# Reading an antibody interface with DNA polymerase III subunit psi

The target is bacterial DNA polymerase III subunit psi, or a domain of it: MSNTETQYLSEMGIQYWQLTHPERLTGYQATQVDLPESCQLLLVAPSCPRGETAAMFARVLKSIKLELGQARHILPDDFSAISEQHLKWIWFAGCDVQAGIDAHVLHTPMLSDIDGNNTLRRALWQQICSYQ

The starting binder is an antibody Fv: VH: EVQLVQSGAEVKKPGSSVKVSCKASGGIFRNHGISWVRQAPGQGLEWMGGIIPLLDTTNYAQKFQGRVTITADESTSTAYMELSSLRSEDTAVYYCARSNTPSPFGFASWGQGTLVTVSS VL: NFMLTQPHSVSESPGKTVTISCTRSSGSIGSSLVYWYQQRPGSAPTTVIYRNDERPSGVPDRFSGSIDSSSNSASLTISGLKTEDEADYYCQSYDTSVKVAVFGGGTKLTVL

HC and LC mark the antibody's heavy and light chain residues, numbered sequentially along each chain. Every structure and every effect on binding described here comes from computation, and none has been measured.

The starting site centres on target D102, which forms hydrogen bonds with HC T101 and LC Y35 and lies against HC S103 and LC L33. LC R51 bonds to the target backbone at L87 and D102. Nearby, HC L54, L55 and P102 cover a nonpolar patch made of target V97, A99 and V105, while HC I28 and N31 meet a target helix at S130 and Y131. Each variant is compared with the parent, the best design up to that point.

## The CDR-H1 and CDR-L1 edges

What happens when HC N31→I puts a nonpolar side chain in CDR-H1? The modelled interaction gets weaker. The asparagine forms a hydrogen bond with target S130 and rests against Y131. Isoleucine is similar in size, but its side chain cannot form that bond. This is a plausible cause, although the variant cannot be placed reliably enough to read its contacts.

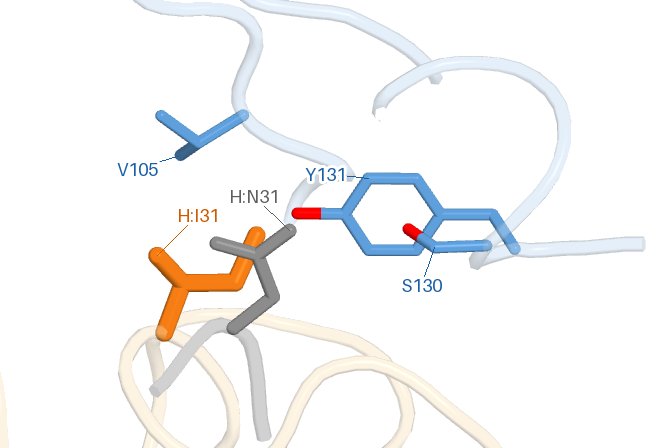
HC N31→I is overlaid on the parent's pose, with the old side chain gray, the new one orange, and target V105, S130 and Y131 blue. In every panel, a dashed line is a polar contact in that particular model; the text goes by what most predictions agree on, which may be fewer bonds.

How does an aromatic ring in CDR-L1 fare, with LC S31→Y? It underperforms in silico. The serine only grazes target Q85, so there is little contact to lose. Tyrosine offers more surface and a longer reach, but its placement is uncertain, and the contacts do not explain the decline.

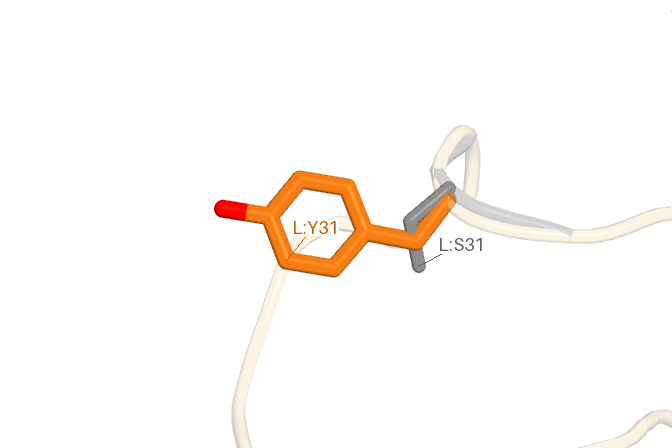
LC S31→Y is overlaid on the parent's pose, with no target residue near enough to be drawn.

## CDR-H3 and its neighbouring loops

What about changing each heavy chain CDR, with HC I28→T, HC L55→F and HC T101→Y? The combination is predicted to impair binding. In the parent, HC I28 lies against target S130, HC L55 covers target V97 and A99, and HC T101 bonds to target D102 while fitting against A103 and H104. Tyrosine keeps a hydroxyl but carries it much farther out, which could disrupt that fit. No dependable pose emerges, and the loss cannot be assigned to one mutation.

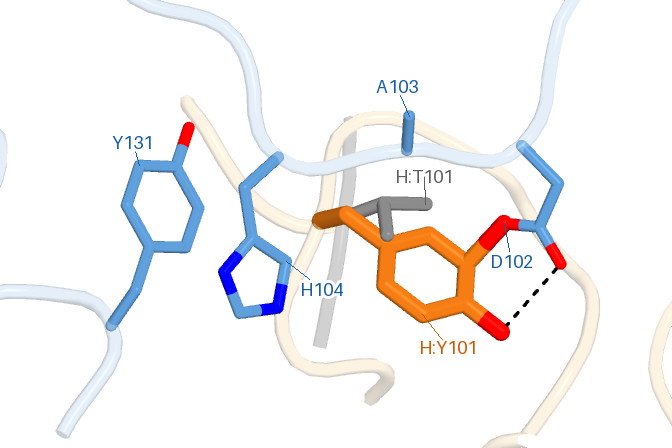
HC T101→Y is shown beside target D102, A103, H104 and Y131.

Do HC I52→Y in CDR-H2 and HC N100→Y and HC P102→V in CDR-H3 help or hurt? Together they weaken the modelled interaction. HC I52 merely brushes target A99, as HC N100 does target H104 and Y131, whereas HC P102 sits against target V105. Valine remains nonpolar but lacks proline's restraint on the backbone, and the tyrosines need extra room. Either could matter, though the new contacts remain unresolved.

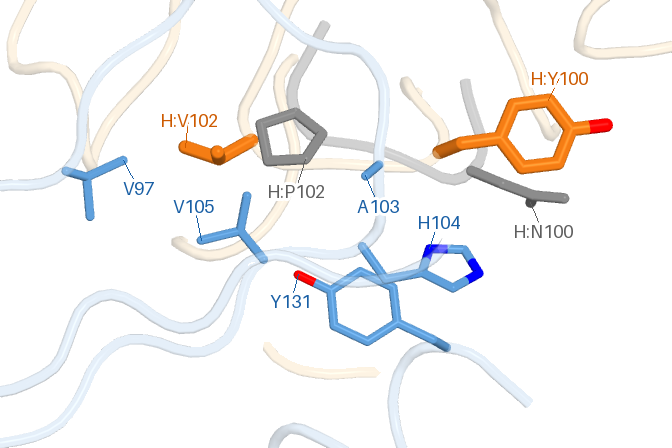
HC P102→V and HC N100→Y appear with target V97, A103, H104, V105 and Y131.

And HC N100→W on its own? This variant underperforms the parent in silico. A large indole replaces an asparagine that only skims target H104 and Y131, and the resulting pose is uncertain. Both aromatic replacements here occur in weaker variants, suggesting that a light contact need not mean there is room for a ring.

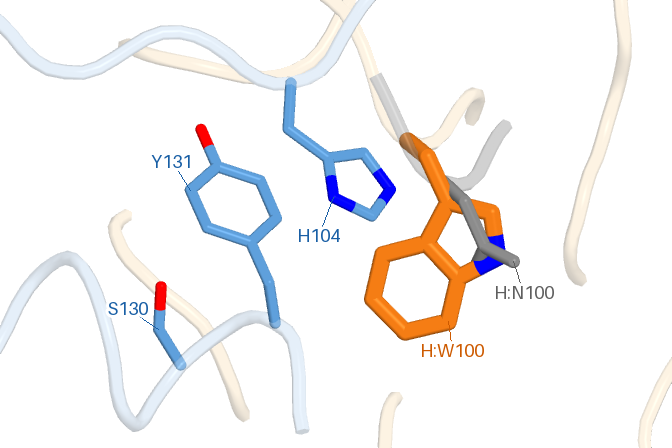
HC N100→W is shown near target H104, S130 and Y131.

What follows from combining HC H32→L, HC L55→W and LC S31→Y? Predicted binding is impaired. HC H32 and LC S31 hardly reach target S130 and Q85, respectively, so the clearest contact at stake is that of HC L55 with target V97 and A99. Tryptophan, like phenylalanine earlier, may be too bulky for this patch. Neither ring is tested alone, however, and neither variant has a trustworthy pose.

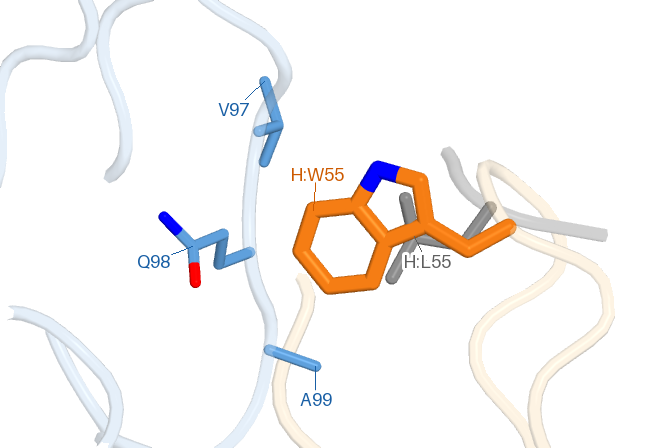
HC L55→W appears alongside target V97, Q98 and A99.

How does the design respond to HC S103→I, LC S31→G and LC Y35→P? The modelled interaction becomes weaker. In the parent, HC S103 rests on target D102 and LC Y35 forms a hydrogen bond with it, while LC S31 is peripheral. Proline removes the bonding hydroxyl, glycine loosens the backbone, and isoleucine brings nonpolar bulk beside a charge. Poorer support for target D102 is a reasonable inference, but the variant's geometry is too uncertain to confirm it.

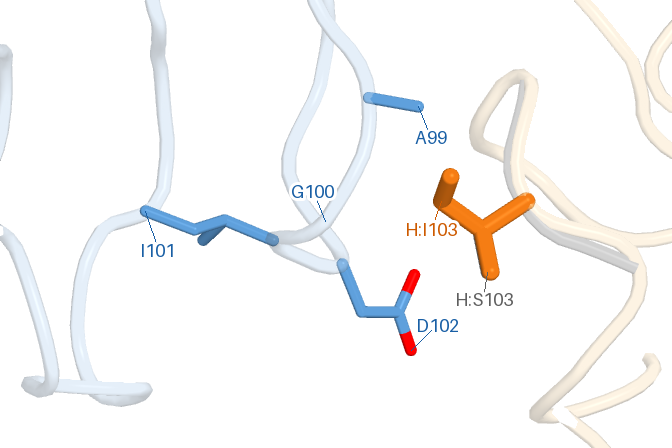
HC S103→I is superimposed on the parent's pose beside target A99, G100, I101 and D102.

What would you expect from HC H32→Y, HC T101→I and HC S103→D? The set underperforms in silico. HC H32 has only a glancing contact with target S130, but the other two positions both meet target D102. Isoleucine lacks threonine's hydrogen-bonding hydroxyl, and aspartate could put one negative charge beside another. With the mutations combined and no reliable placement, both explanations remain tentative.

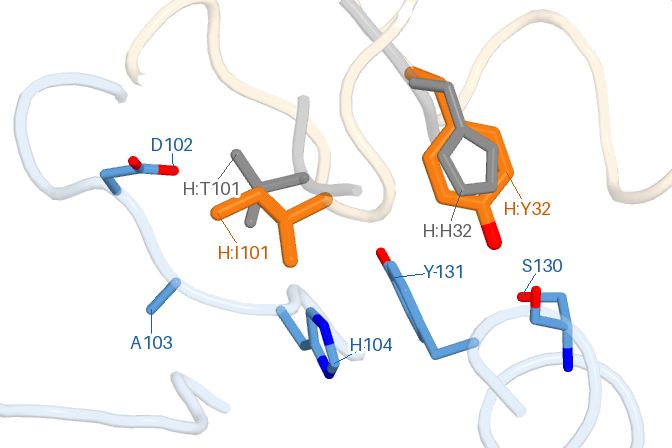
HC T101→I and HC H32→Y are laid over the parent's pose near target D102, A103, H104, S130 and Y131.

Where do HC N31→I, HC T101→R and the CDR-L2 mutation LC E54→Y lead? They are predicted to impair binding. Arginine might seem a natural partner for target D102, but it may be too long for the space threonine occupies. The variant also removes an acid that faintly touches target K88, and it includes HC N31→I, already unfavourable alone. Its contacts cannot be read with confidence, so arginine's own effect is unknown.

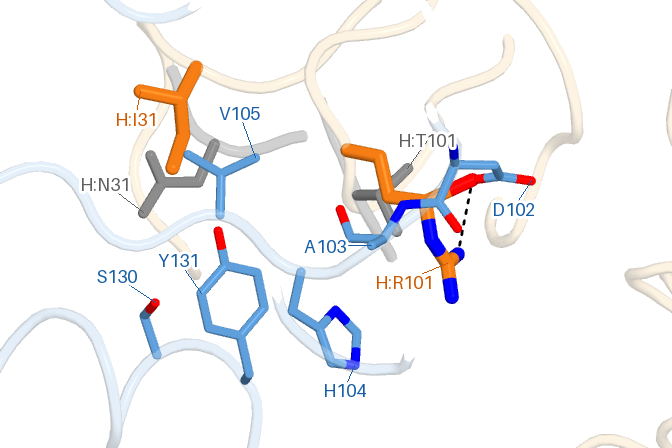
HC T101→R and HC N31→I are shown with target D102, A103, H104, V105, S130 and Y131.

## The light chain loops and the heavy chain rim

What does a positive charge do in CDR-L1, with LC G30→R? The modelled interaction gets stronger, and this variant becomes the parent. Glycine has no lasting contact with the target, whereas arginine forms a salt bridge with target E37 and lies against E84. A long, basic side chain appears to suit this acidic surface. The gain comes even though HC L55 loses contact with target A99 and HC S103 no longer rests on target D102.

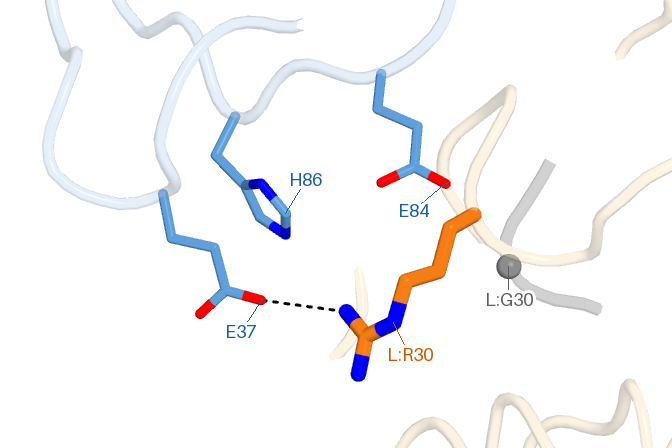
LC G30→R is shown with target E37, E84 and H86.

How about a lysine in CDR-L3, through LC T96→K? It is predicted to improve binding and is carried forward with LC R30. Threonine scarcely reaches target G100. Lysine lies against it and donates a hydrogen bond to the backbone of target I82, so its length probably helps.

The neighbours adjust as well. LC L33 and Y94 gain contacts with target E84, the latter a hydrogen bond, while LC R30 leaves that residue. LC R51 trades its bond to the backbone of target D102 for packing, and HC S103 loses a bond to the backbone of target I101.

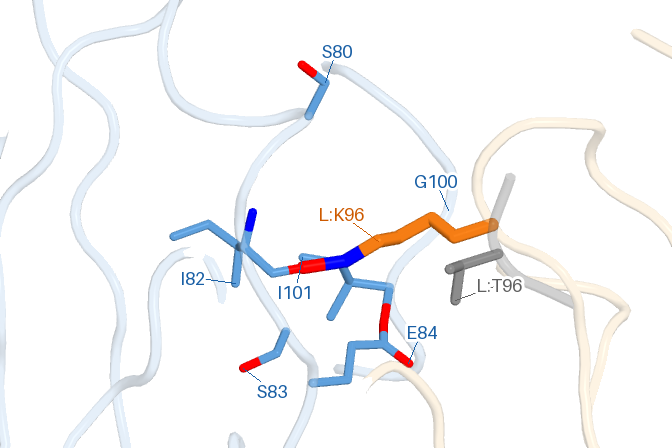
LC T96→K appears among target S80, I82, S83, E84, G100 and I101.

What happens when this parent receives HC I28→T, HC I52→D and LC S31→Y? The variant outperforms it in silico, and all three mutations are kept. HC T28 replaces nonpolar contact at target S130 with a hydrogen bond to its backbone. HC D52, like the isoleucine before it, only brushes target A99. Where LC S31 grazed target Q32, S83 and E84, the tyrosine settles against target Q32, D34, A81, I82 and S83 and forms a hydrogen bond with D34.

Elsewhere, LC R30 gains a salt bridge with target D34, HC N31 bonds to target Y131, and LC R51 bonds to the backbone of target E84. Packing is lost between LC R51 and target D102, and between LC Y94 and target E84.

Recall that LC S31→Y alone weakens the starting design's modelled interaction. LC R30 and K96 may now position the loop so that the ring finds a surface, but the accompanying heavy chain mutations could also account for the gain.

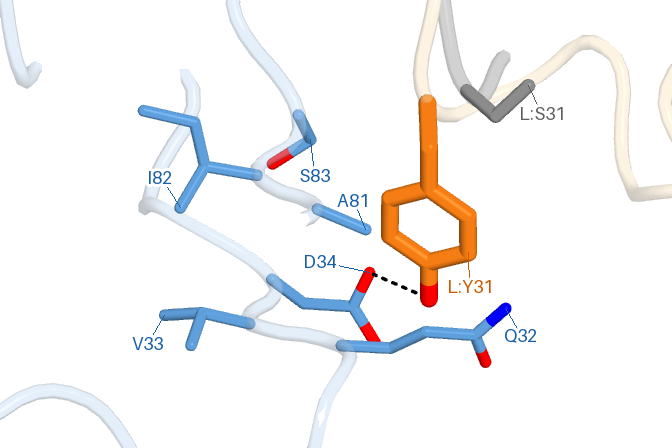
LC S31→Y is shown with target Q32, V33, D34, A81, I82 and S83.

## CDR-H2, CDR-L1 and CDR-H1

Does shortening a CDR-H2 side chain with HC L55→V matter? Predicted binding stays about the same, and the parent keeps leucine. In this parent, leucine again covers target V97 and A99, while valine reaches only V97. The contact with A99 therefore seems to contribute little.

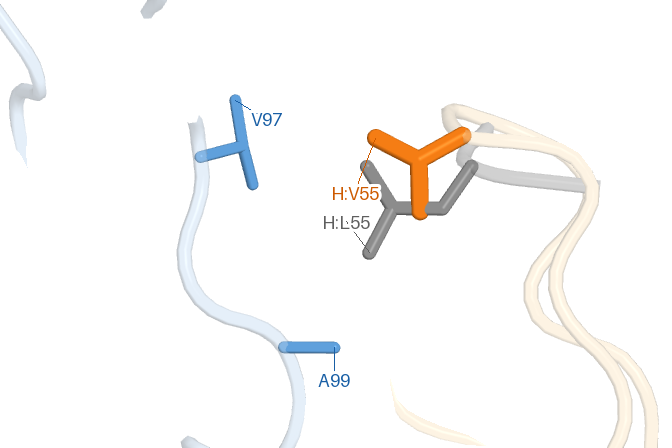
HC L55→V appears beside target V97 and A99.

What does LC S32→I do in CDR-L1? The modelled interaction is essentially unchanged, so serine stays. Neither side chain holds a steady contact with the target, and the added nonpolar surface presumably finds nothing to cover.

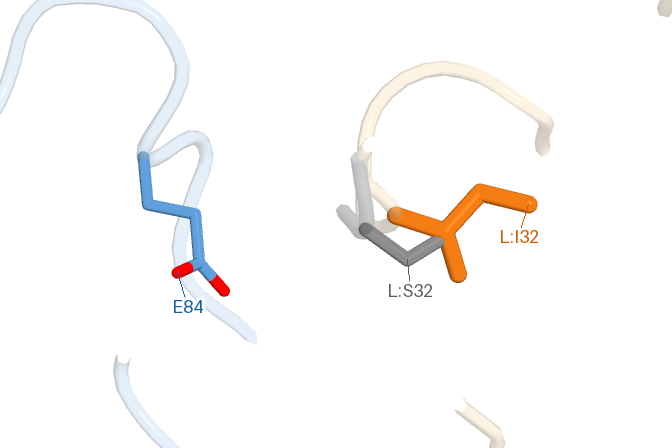
LC S32→I is shown near target E84.

How does a ring fare in CDR-H1, with HC N31→Y? It is predicted to impair binding and is not kept. Asparagine forms hydrogen bonds with target Y131 and with both the side chain and backbone of S130. Tyrosine lies against these residues without bonding to them, and HC T28 also loses its bond to the backbone of target S130. Together with the isoleucine result, this suggests that the helix favours a compact polar partner.

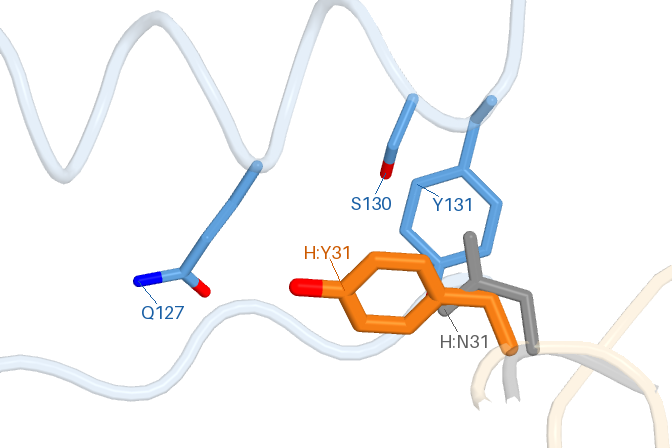
HC N31→Y appears with target Q127, S130 and Y131.

## The whole interface

The best design carries HC I28→T, HC I52→D, LC G30→R, LC S31→Y and LC T96→K. It far outperforms the start in silico, although confidence in its predicted interface is only moderate.

Its sequence is: VH: EVQLVQSGAEVKKPGSSVKVSCKASGGTFRNHGISWVRQAPGQGLEWMGGIDPLLDTTNYAQKFQGRVTITADESTSTAYMELSSLRSEDTAVYYCARSNTPSPFGFASWGQGTLVTVSS VL: NFMLTQPHSVSESPGKTVTISCTRSSGSIRYSLVYWYQQRPGSAPTTVIYRNDERPSGVPDRFSGSIDSSSNSASLTISGLKTEDEADYYCQSYDKSVKVAVFGGGTKLTVL

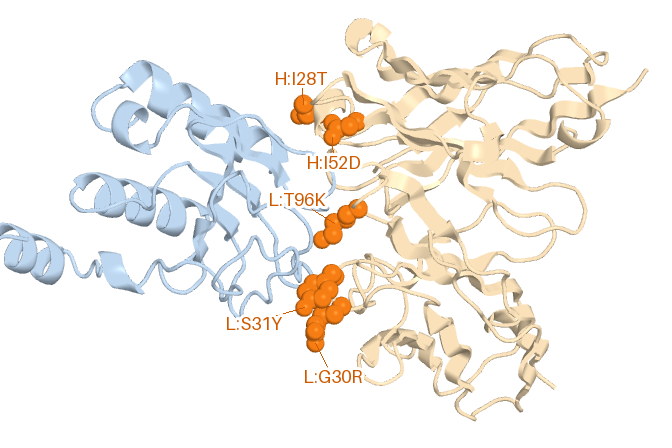
The final complex is shown with the target pale blue, the binder pale orange, and the side chains that differ from the start as orange spheres.

So what does this target want from a binder? At the centre, the predictions favour polar partners for target D102: hydroxyls at HC T101 and LC Y35, and a positive charge at LC R51, which forms a salt bridge with it in the final model. At target S130 and Y131, they favour compact hydrogen-bonding residues, HC N31 and possibly HC T28. Modest nonpolar side chains at HC L54, L55 and P102 cover target V97, A99 and V105.

On the light chain side, the best-supported gains come from long, basic residues. LC R30 and K96 end up in salt bridges with target D34 and E84, respectively, and alongside them LC Y31 finds a broad surface for its ring. LC Y94 bonds to target E84, and LC N52 and D53 bond to target Q85.

The predictions argue against isoleucine or tyrosine in place of HC N31 and against a bulky ring in place of HC N100. Less directly, because the evidence comes from combined mutations, they also discourage enlarging HC L55 or replacing the residues that surround target D102.